# A nanobody against a eukaryotic BolA-like protein

A phenylalanine sits in a short helix near the C terminus of the target, a eukaryotic BolA-like protein, and offers a large aromatic surface. The site around it also includes the N-terminal helix, a strand and several acidic side chains.

The target sequence: MHAALAARLDAVHVKVTDVSGGCGSMFDIEVASEQFEGQSRVKQHRMVNEILKEEIKSMHGLTIRTMTPTQFANKA

The starting nanobody: QVQLQESGGGLVQAGESLRLSCAASGGTSSIRLMGWFRQAPGKEREFVASIVVKSGRTYAMDFVKGRFTISRDNSKNTLYLQMNSLKPEDTAVYYCAAISLSYSYSYGESLAYWGQGTQVTVSS

Backbone model:
């Protein structure tokens, strides 16, 4: 997941957290990319879902946070 | 491991200019985002400006727009902050930061690296 998001989105930040206690069934994902600039939140999440569409089939839960590089920098 | 070293700080009079530099060394090929932050005494650290390494796109906060310009020399792995028309309220420790992205694991996060900071003092 991490490598695919980083490469396909040219991401400046990717965080993938297993929030299921190590079972690999529930994930929290943060990603910051220039490709999100000017896109609605819905479209940003669809871009992530498309990249991860095979991985999502085996998940019971997924939370996605998308941000632009500026939004990520301000969060720091 | 990325190492960041700031330079160019000092004491100047209001209205003068300074240019800050940040030399990056170590695993610099994985750096995706660089930026400048500042922290005045008794205040929270605040974001000043950033540059996306691959595209060169920059962003600066409104309080410095038109006065500060961020840039980067890819051949030297050096980040710059040109500060013009300095005001006493610009007095702070200025920090260089870099975000590095590694493909080491299926899970993980970006690594943030910080310089030690350089003092900028603007007297009236």
């Amino acid at each position: 997941m991490h490598a695919a998001l980083a490469a396909r989105l040219d991401a400046v930040h990717v965080k993938v957290t297993d929030v299921s206690g190590g079972c690999g069934s529930m994930f929290d994902i943060e990603v910051a990319s220039e490709q999100f600039e000017g896109q609605s939140r819905v479209k940003q999440h669809r871009m992530v879902n498309e990249i991860l569409k095979e991985e999502i089939k085996s998940m019971h839960g997924l939370t996605i946070r998308t941000m632009t590089p500026t939004q990520f920098a301000n969060k720091a | 491991q990325v190492q960041l070293q700031e330079s160019g700080g000092g004491l100047v009079q209001a209205g003068e200019s300074l240019r800050l530099s940040c030399a990056a060394s170590g695993g610099t090929s994985s750096i995706r985002l660089m930026g400048w932050f500042r922290q005045a005494p008794g205040k929270e650290r605040e974001f000043v400006a950033s540059i996306v390494v691959k595209s060169g796109r920059t962003y600066a906060m409104d309080f410095v727009k038109g006065r500060f310009t961020i840039s980067r020399d890819n051949s030297k792995n050096t980040l710059y902050l040109q500060m013009n028309s300095l005001k006493p309220e610009d007095t702070a420790v200025y920090y260089c930061a870099a975000i590095s992205l590694s493909y080491s694991y299926s899970y993980g996060e970006s690594l943030a690296y910080w310089g030690q900071g350089t003092q900028v003092t603007v007297s009236s």

Numbering runs sequentially along each chain, without an antibody scheme. Nothing here is measured: the structures are modelled, and every effect on binding is a judgment drawn from how a structure predictor rates the interface.

Each candidate carries one or more replacements in the binder and is compared with the incumbent, the best design so far. Its replacements carry forward only if it becomes the incumbent.

## The binding loops and the C-terminal helix

Q: What happens with Y59→I in CDR2, together with Y105→H and E109→Y in CDR3?

A: The candidate ranks worse than the starting design. In the incumbent, Y59 rests on target T70, Y105 only grazes target H2, and E109 forms a salt bridge with target K15. Tyrosine cannot supply that negative charge, which may matter. The candidate has no reliably modelled pose, however, and the replacements cannot be judged separately.

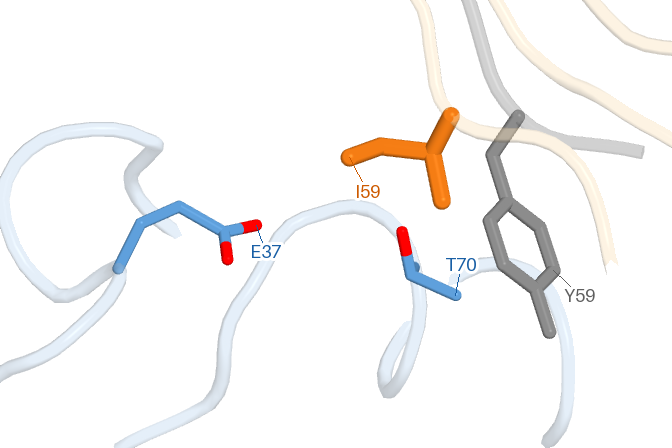
Y59→I near target E37 and T70, with the old side chain gray, the new one orange and target residues blue. Only one of the repeated predictions is pictured each time, with dashes for its possible hydrogen bonds; a bond that most other predictions lack is treated as absent in the text.

Q: How does V52→Y fare in CDR2?

A: It is predicted to destabilize the complex. Valine lies against target V12 and P69, both small nonpolar side chains. With tyrosine, the model cannot place the binder with confidence. A long, rigid ring is plausibly too much for this space.

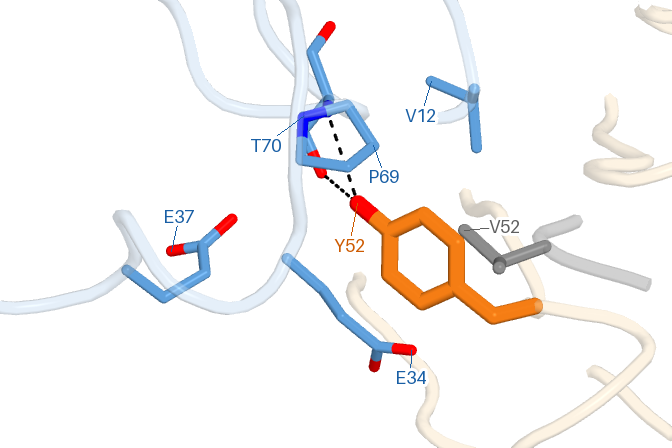
V52→Y among target V12, E34, E37, P69 and T70.

Q: What does I99→F do in CDR3?

A: This candidate ranks far better and becomes the incumbent. Isoleucine touches target F72, the phenylalanine of the C-terminal helix. The new ring keeps that contact and also reaches target A76. The likely benefit is that a broad aromatic face covers more of this hydrophobic patch.

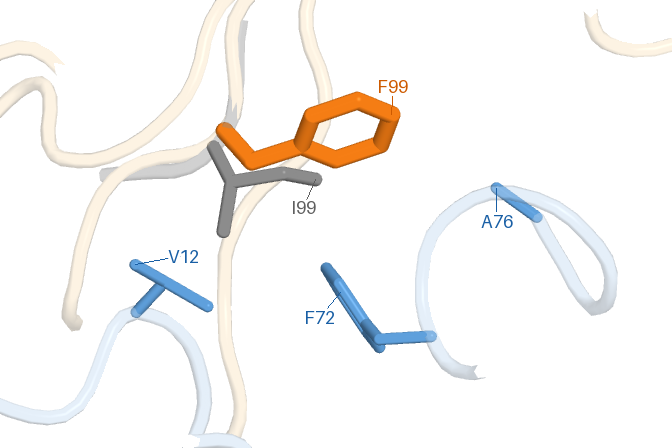
I99→F with target V12, F72 and A76.

Q: And L33→P, in CDR1?

A: It ranks far worse. Leucine spans target V12 and F72, linking the strand to the helix, whereas the proline variant has no trustworthy pose. Proline is shorter, lacks a backbone NH and restricts the chain's shape, so it may spoil both the packing and the loop.

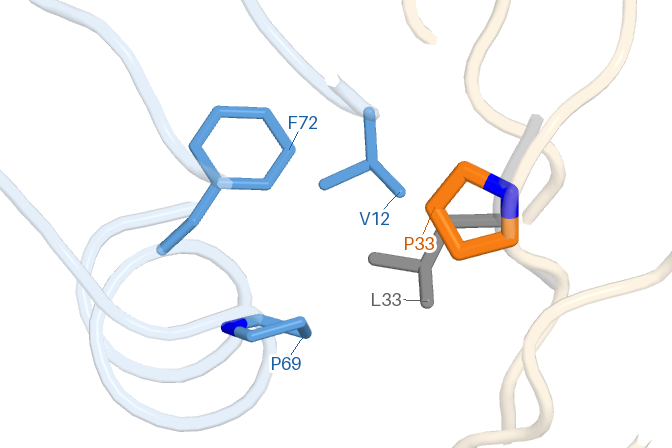
L33→P, overlaid on the earlier design's pose, with target V12, P69 and F72.

## The N-terminal helix, the strand and the neighbouring CDR2 contacts

Q: Does L101→I, which moves a branch point in a CDR3 side chain, make a difference?

A: The ranking is essentially unchanged, and the incumbent stays. Leucine contacts target H13, while isoleucine also meets target H2, A6, A11 and V12. Binder Y59 gains a hydrogen bond to target E34, and binder S110 a backbone bond to target V14. Evidently, added contacts need not improve a prediction.

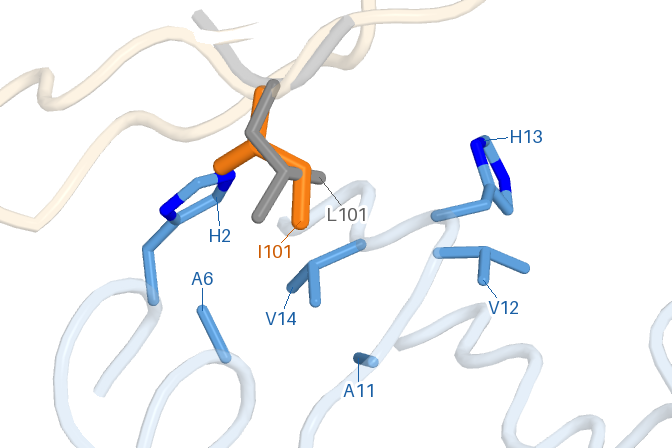
L101→I with target H2, A6, A11, V12, H13 and V14.

Q: What about S55→Y in CDR2, with L101→S and E109→D in CDR3?

A: Together they are predicted to destabilize the complex. Y55 gives up serine's hydrogen bond to target E34, leaning on that residue and bonding to target D10 instead. S101 trades packing on target H13 for a hydrogen bond to the backbone of target A11, while binder R32 loses its own bond there.

The shorter D109 still touches target K15, but without the salt bridge. Binder R57 gains one with target E37, apparently too little compensation. No single replacement can be blamed.

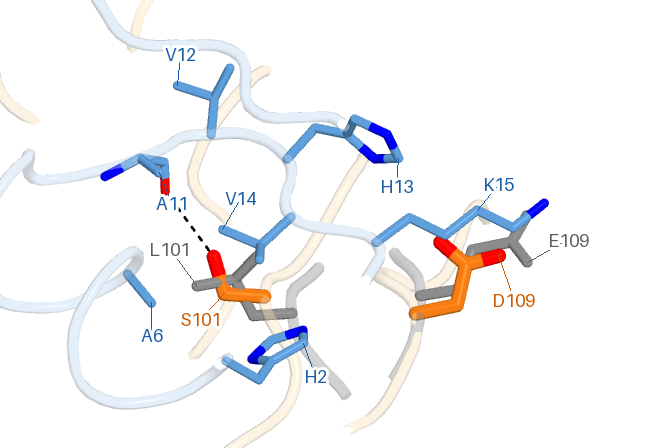
L101→S and E109→D with target H2, A6, A11, V12, H13, V14 and K15.

Q: What follows from reversing a CDR1 charge with R32→D?

A: The candidate ranks far worse, and its pose is uncertain. Arginine lies along target V12 and donates a hydrogen bond to the backbone of target A11. Aspartate is much shorter and cannot act as that donor. Its negative charge may also be unwelcome near target D10.

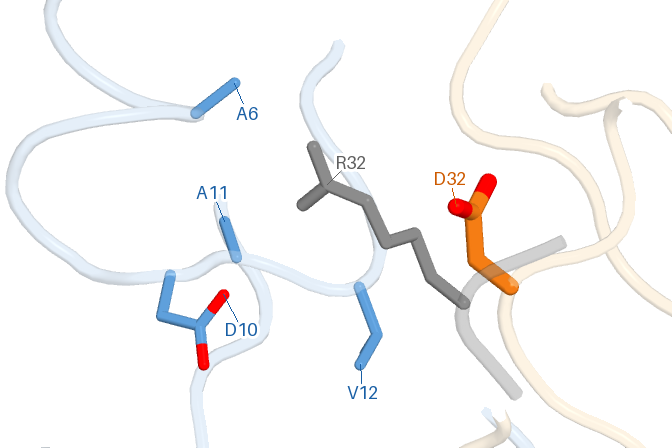
R32→D with target A6, D10, A11 and V12.

Q: How does the complex respond to S106→E in CDR3?

A: The candidate ranks about level with the incumbent and is set aside. Serine just brushes target V16, and glutamate does no more than brush target H2 and V16. With neither side chain engaged, a neutral result makes sense.

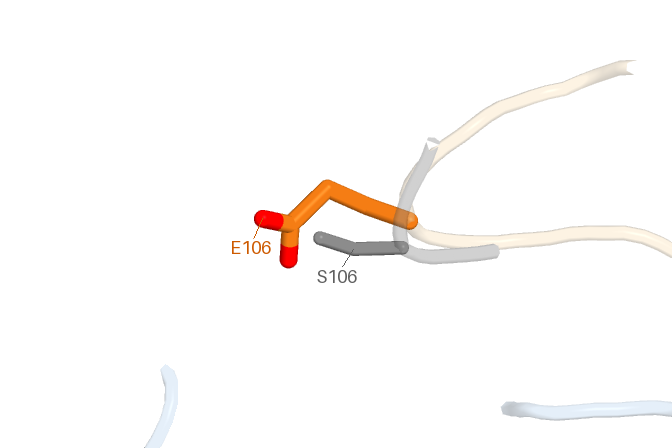
S106→E, with no target residue near enough to be drawn.

Q: What if V52→I in CDR2 accompanies L101→I and Y103→L in CDR3?

A: The combination is predicted to stabilize the complex, and it becomes the incumbent. I52 keeps valine's contacts with target V12 and P69 and adds target E34. I101 extends from target H13 to A6, A11 and V12. L103 settles on target A6, where tyrosine has no consistent contact in the previous incumbent. Binder R32 also gains a bond to the backbone of target A6.

Aliphatic side chains seem to suit this alanine-rich helix, but this candidate cannot apportion the credit, and L101→I alone is neutral in the earlier setting.

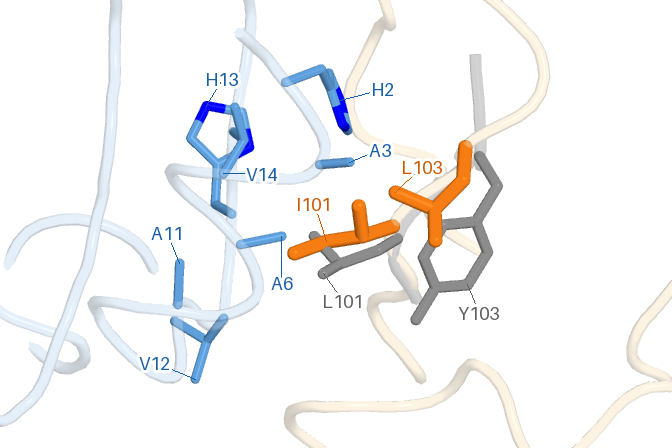
L101→I and Y103→L with target H2, A3, A6, A11, V12, H13 and V14.

Q: What does S106→E do in this new background?

A: Here it ranks better and joins the incumbent. Serine scarcely meets target H2 and V16, but glutamate hydrogen-bonds to the backbone of target M1, and its own backbone pairs with that of target H2. Binder M61 gains contact with target N74 and binder E109 a salt bridge with target K15, while binder S102 loses a backbone bond to target H2.

The preceding replacements may position the loop so that glutamate can reach the target's N terminus. A replacement's value can depend on its neighbours.

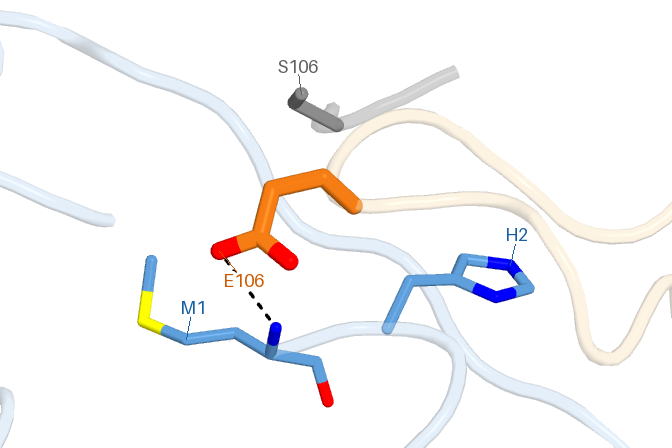
S106→E with target M1 and H2.

Q: What is the effect of I52→V, which restores the starting residue?

A: The reversal ranks worse. The local contacts do not explain this: isoleucine touches target E34 and P69, and valine touches both, plus target V12. The losses appear in CDR3, where binder L103 leaves target A6 and A7 and binder Y105 leaves target H2. This isolates a preference for isoleucine over valine, perhaps because the extra carbon helps seat the whole binder.

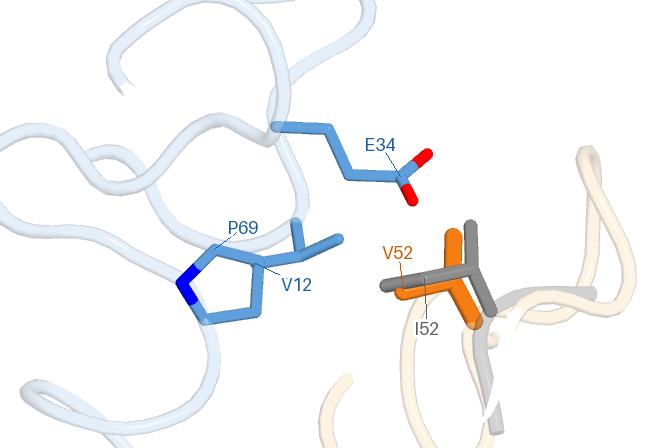
I52→V with target V12, E34 and P69.

Q: Where does Y105→I, in CDR3, leave the design?

A: It is predicted to stabilize the complex, making this candidate the incumbent. Both residues lie against target H2 and form a backbone hydrogen bond with target A3, and binder I101 actually loses contact with target A11. The contacts therefore offer no clear reason. A β-branched residue might favor the loop shape that the backbone bond requires.

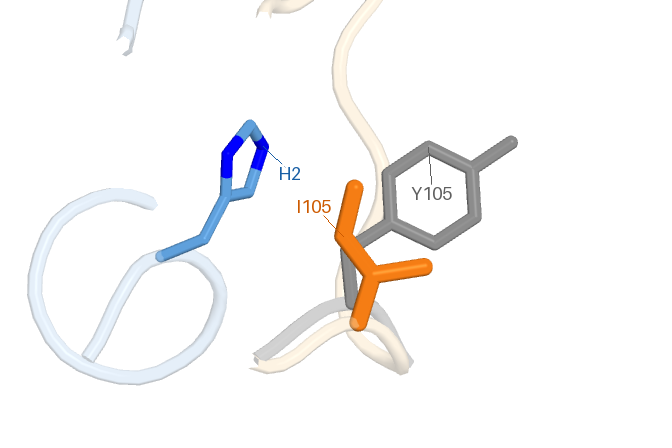
Y105→I beside target H2.

## The strand edge and the acidic rim

Q: Does it matter which positive charge CDR2 carries, as in R57→K?

A: The ranking hardly moves, so arginine stays. Its salt bridge with target E34 dwindles to a glancing contact with lysine, and binder E106 loses a backbone bond to target M1. That salt bridge appears dispensable, at least while the position remains positive.

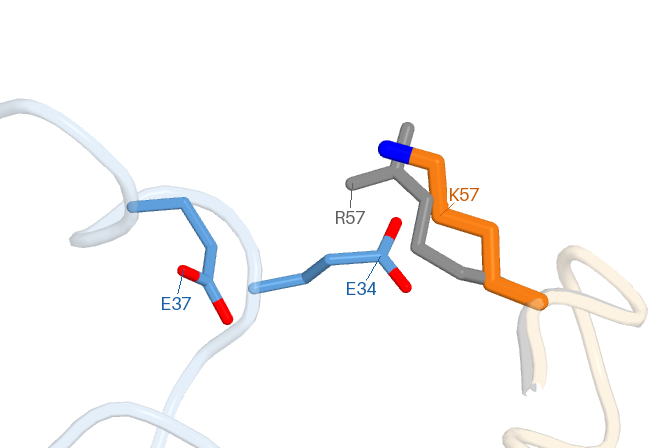
R57→K with target E34 and E37.

Q: What comes of G108→K in CDR3?

A: It is predicted to destabilize the complex severely. Glycine's backbone bonds to target H2 and pairs with the backbone of target V16, while lysine keeps only the bond to H2. Binder I101, L103 and I105 lose contact with target V14, A7 and H2, respectively, despite new packing on target A11 and H13. Having no side chain probably lets glycine bring the loop close to the strand.

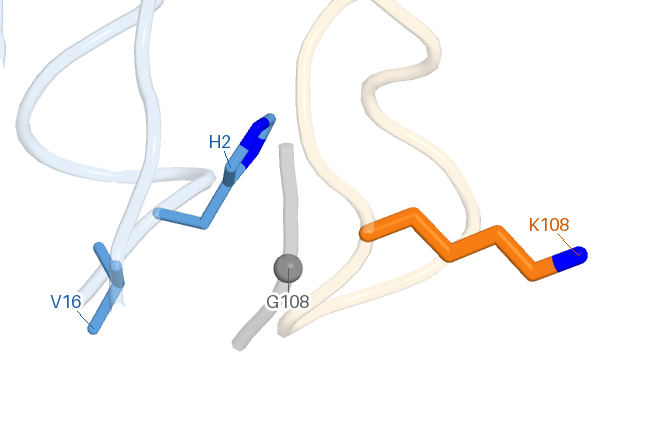
G108→K with target H2 and V16.

Q: How do R32→K, R57→Q and L103→V, one in each CDR, fare together?

A: They rank far worse. K32 still lies on target V12 but lacks arginine's bonds to the backbones of target A6 and A11. Q57 has no charge with which to bridge to target E34, and the shorter V103 leaves target A6 and A7, only skimming target A3.

Binder I105 and E106 also lose backbone bonds to the target's N-terminal end, and binder I101 leaves target V14, though binder Y107 gains target V16. Losing arginine's forked hydrogen-bonding tip at 32 is a plausible cause, but it is not isolated here.

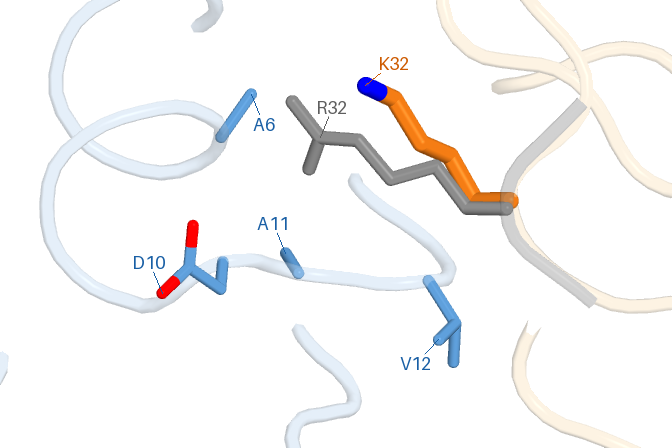
R32→K with target A6, D10, A11 and V12.

Q: What about L33→Y in CDR1, with I52→Q and S55→R in CDR2?

A: This candidate also ranks far worse, and no dependable pose emerges. In the incumbent, L33 covers target V12 and F72, I52 meets target E34 and P69, and S55 hydrogen-bonds to target E34. Arginine might suit the acidic surroundings, but a bulky ring and a polar amide may disturb the nonpolar packing. Their separate effects are unknown.

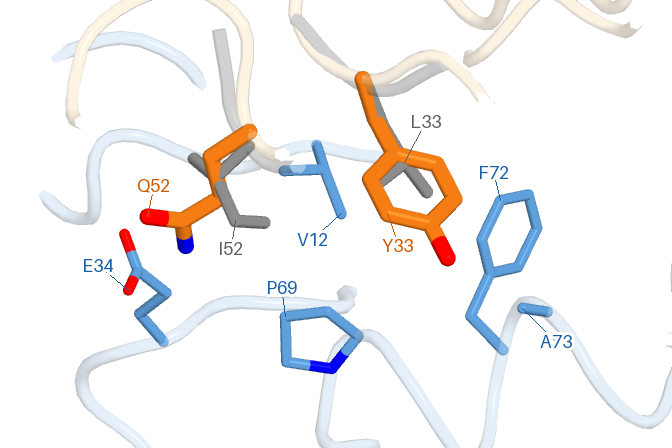
L33→Y and I52→Q, overlaid on the earlier design's pose, with target V12, E34, P69, F72 and A73.

Q: How does the isomer swap I52→L compare?

A: It ranks about the same, and isoleucine is retained. Leucine preserves the packing on target E34 and P69, although binder S55 and S110 lose hydrogen bonds to target E34 and H13, respectively. Alongside the valine and tyrosine results, this suggests that a medium aliphatic size matters more than where the chain branches.

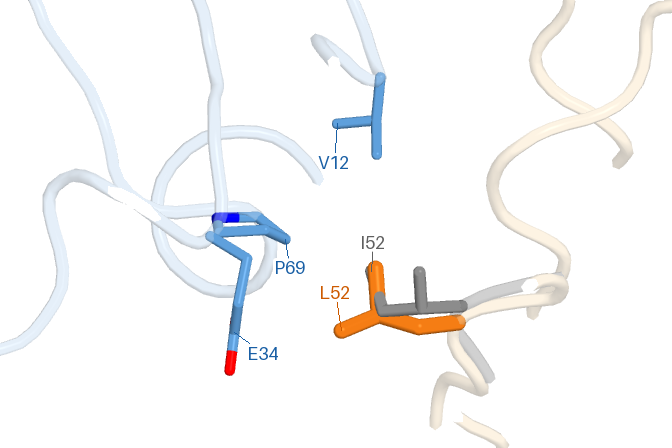
I52→L with target V12, E34 and P69.

Q: What does an aromatic ring do in CDR1, with R32→Y?

A: A large destabilization is predicted, and the binder's placement becomes unreliable. Arginine lies on target V12 while bonding to the backbones of target A6 and A11. Tyrosine is large, but it is neutral and stiff, and its hydroxyl probably cannot stand in for the guanidinium group.

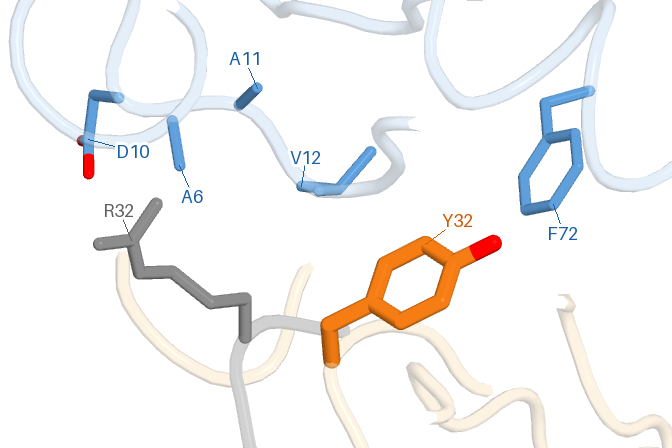
R32→Y with target A6, D10, A11, V12 and F72.

Q: And G108→H, in CDR3?

A: The candidate ranks far worse. Histidine presses on target V16 but forfeits glycine's backbone bonds to target H2 and V16. Binder I101 leaves target V14 and binder L103 leaves target A6 and A7, while binder S110 gains packing on target H13. As with lysine, a side chain here seems to displace the loop.

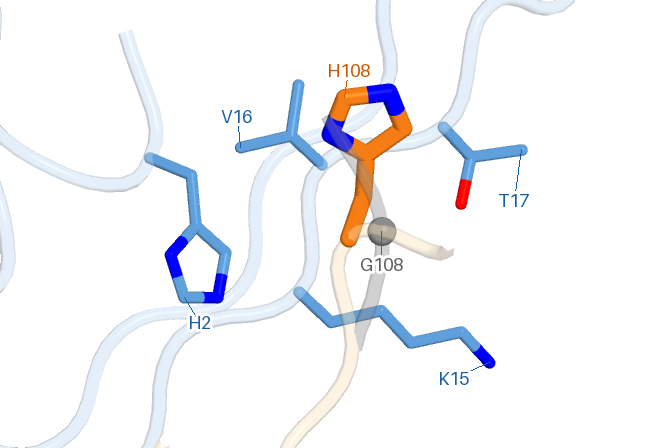
G108→H with target H2, K15, V16 and T17.

## The interface as a whole

The best design carries V52→I, I99→F, L101→I, Y103→L, Y105→I and S106→E. It ranks far better than the start, and its interface is predicted with confidence.

Its sequence: QVQLQESGGGLVQAGESLRLSCAASGGTSSIRLMGWFRQAPGKEREFVASIIVKSGRTYAMDFVKGRFTISRDNSKNTLYLQMNSLKPEDTAVYYCAAFSISLSIEYGESLAYWGQGTQVTVSS

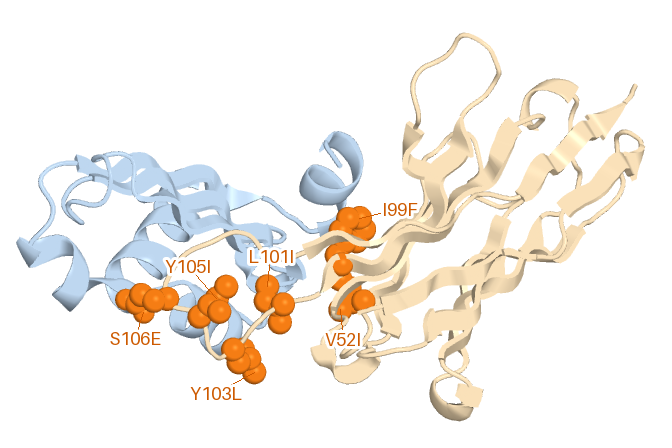
The whole final complex, with the target pale blue, the binder pale orange and side chains that differ from the start as orange spheres.

The predictions favor hydrophobic cover for target F72 and its neighbours: phenylalanine at binder position 99 and leucine at 33, with framework F37 and F47 lying along the same end of the target. Against target P69 and E34, they favor isoleucine or leucine at 52.

Along the target's N-terminal helix, the preferred design places aliphatic residues at 101, 103 and 105, although only 105 shows a gain on its own. Glutamate at 106 helps in the setting where it reaches the backbone of target M1.

The target's backbone also needs partners. The predictions favor arginine at binder position 32, bonding to target A6 and A11, and glycine at 108, pairing with target V16. The salt bridge from 57 to target E34 seems less critical. What the predictions disfavor is aspartate or tyrosine at 32, proline at 33, valine or tyrosine at 52, and a bulky side chain at 108.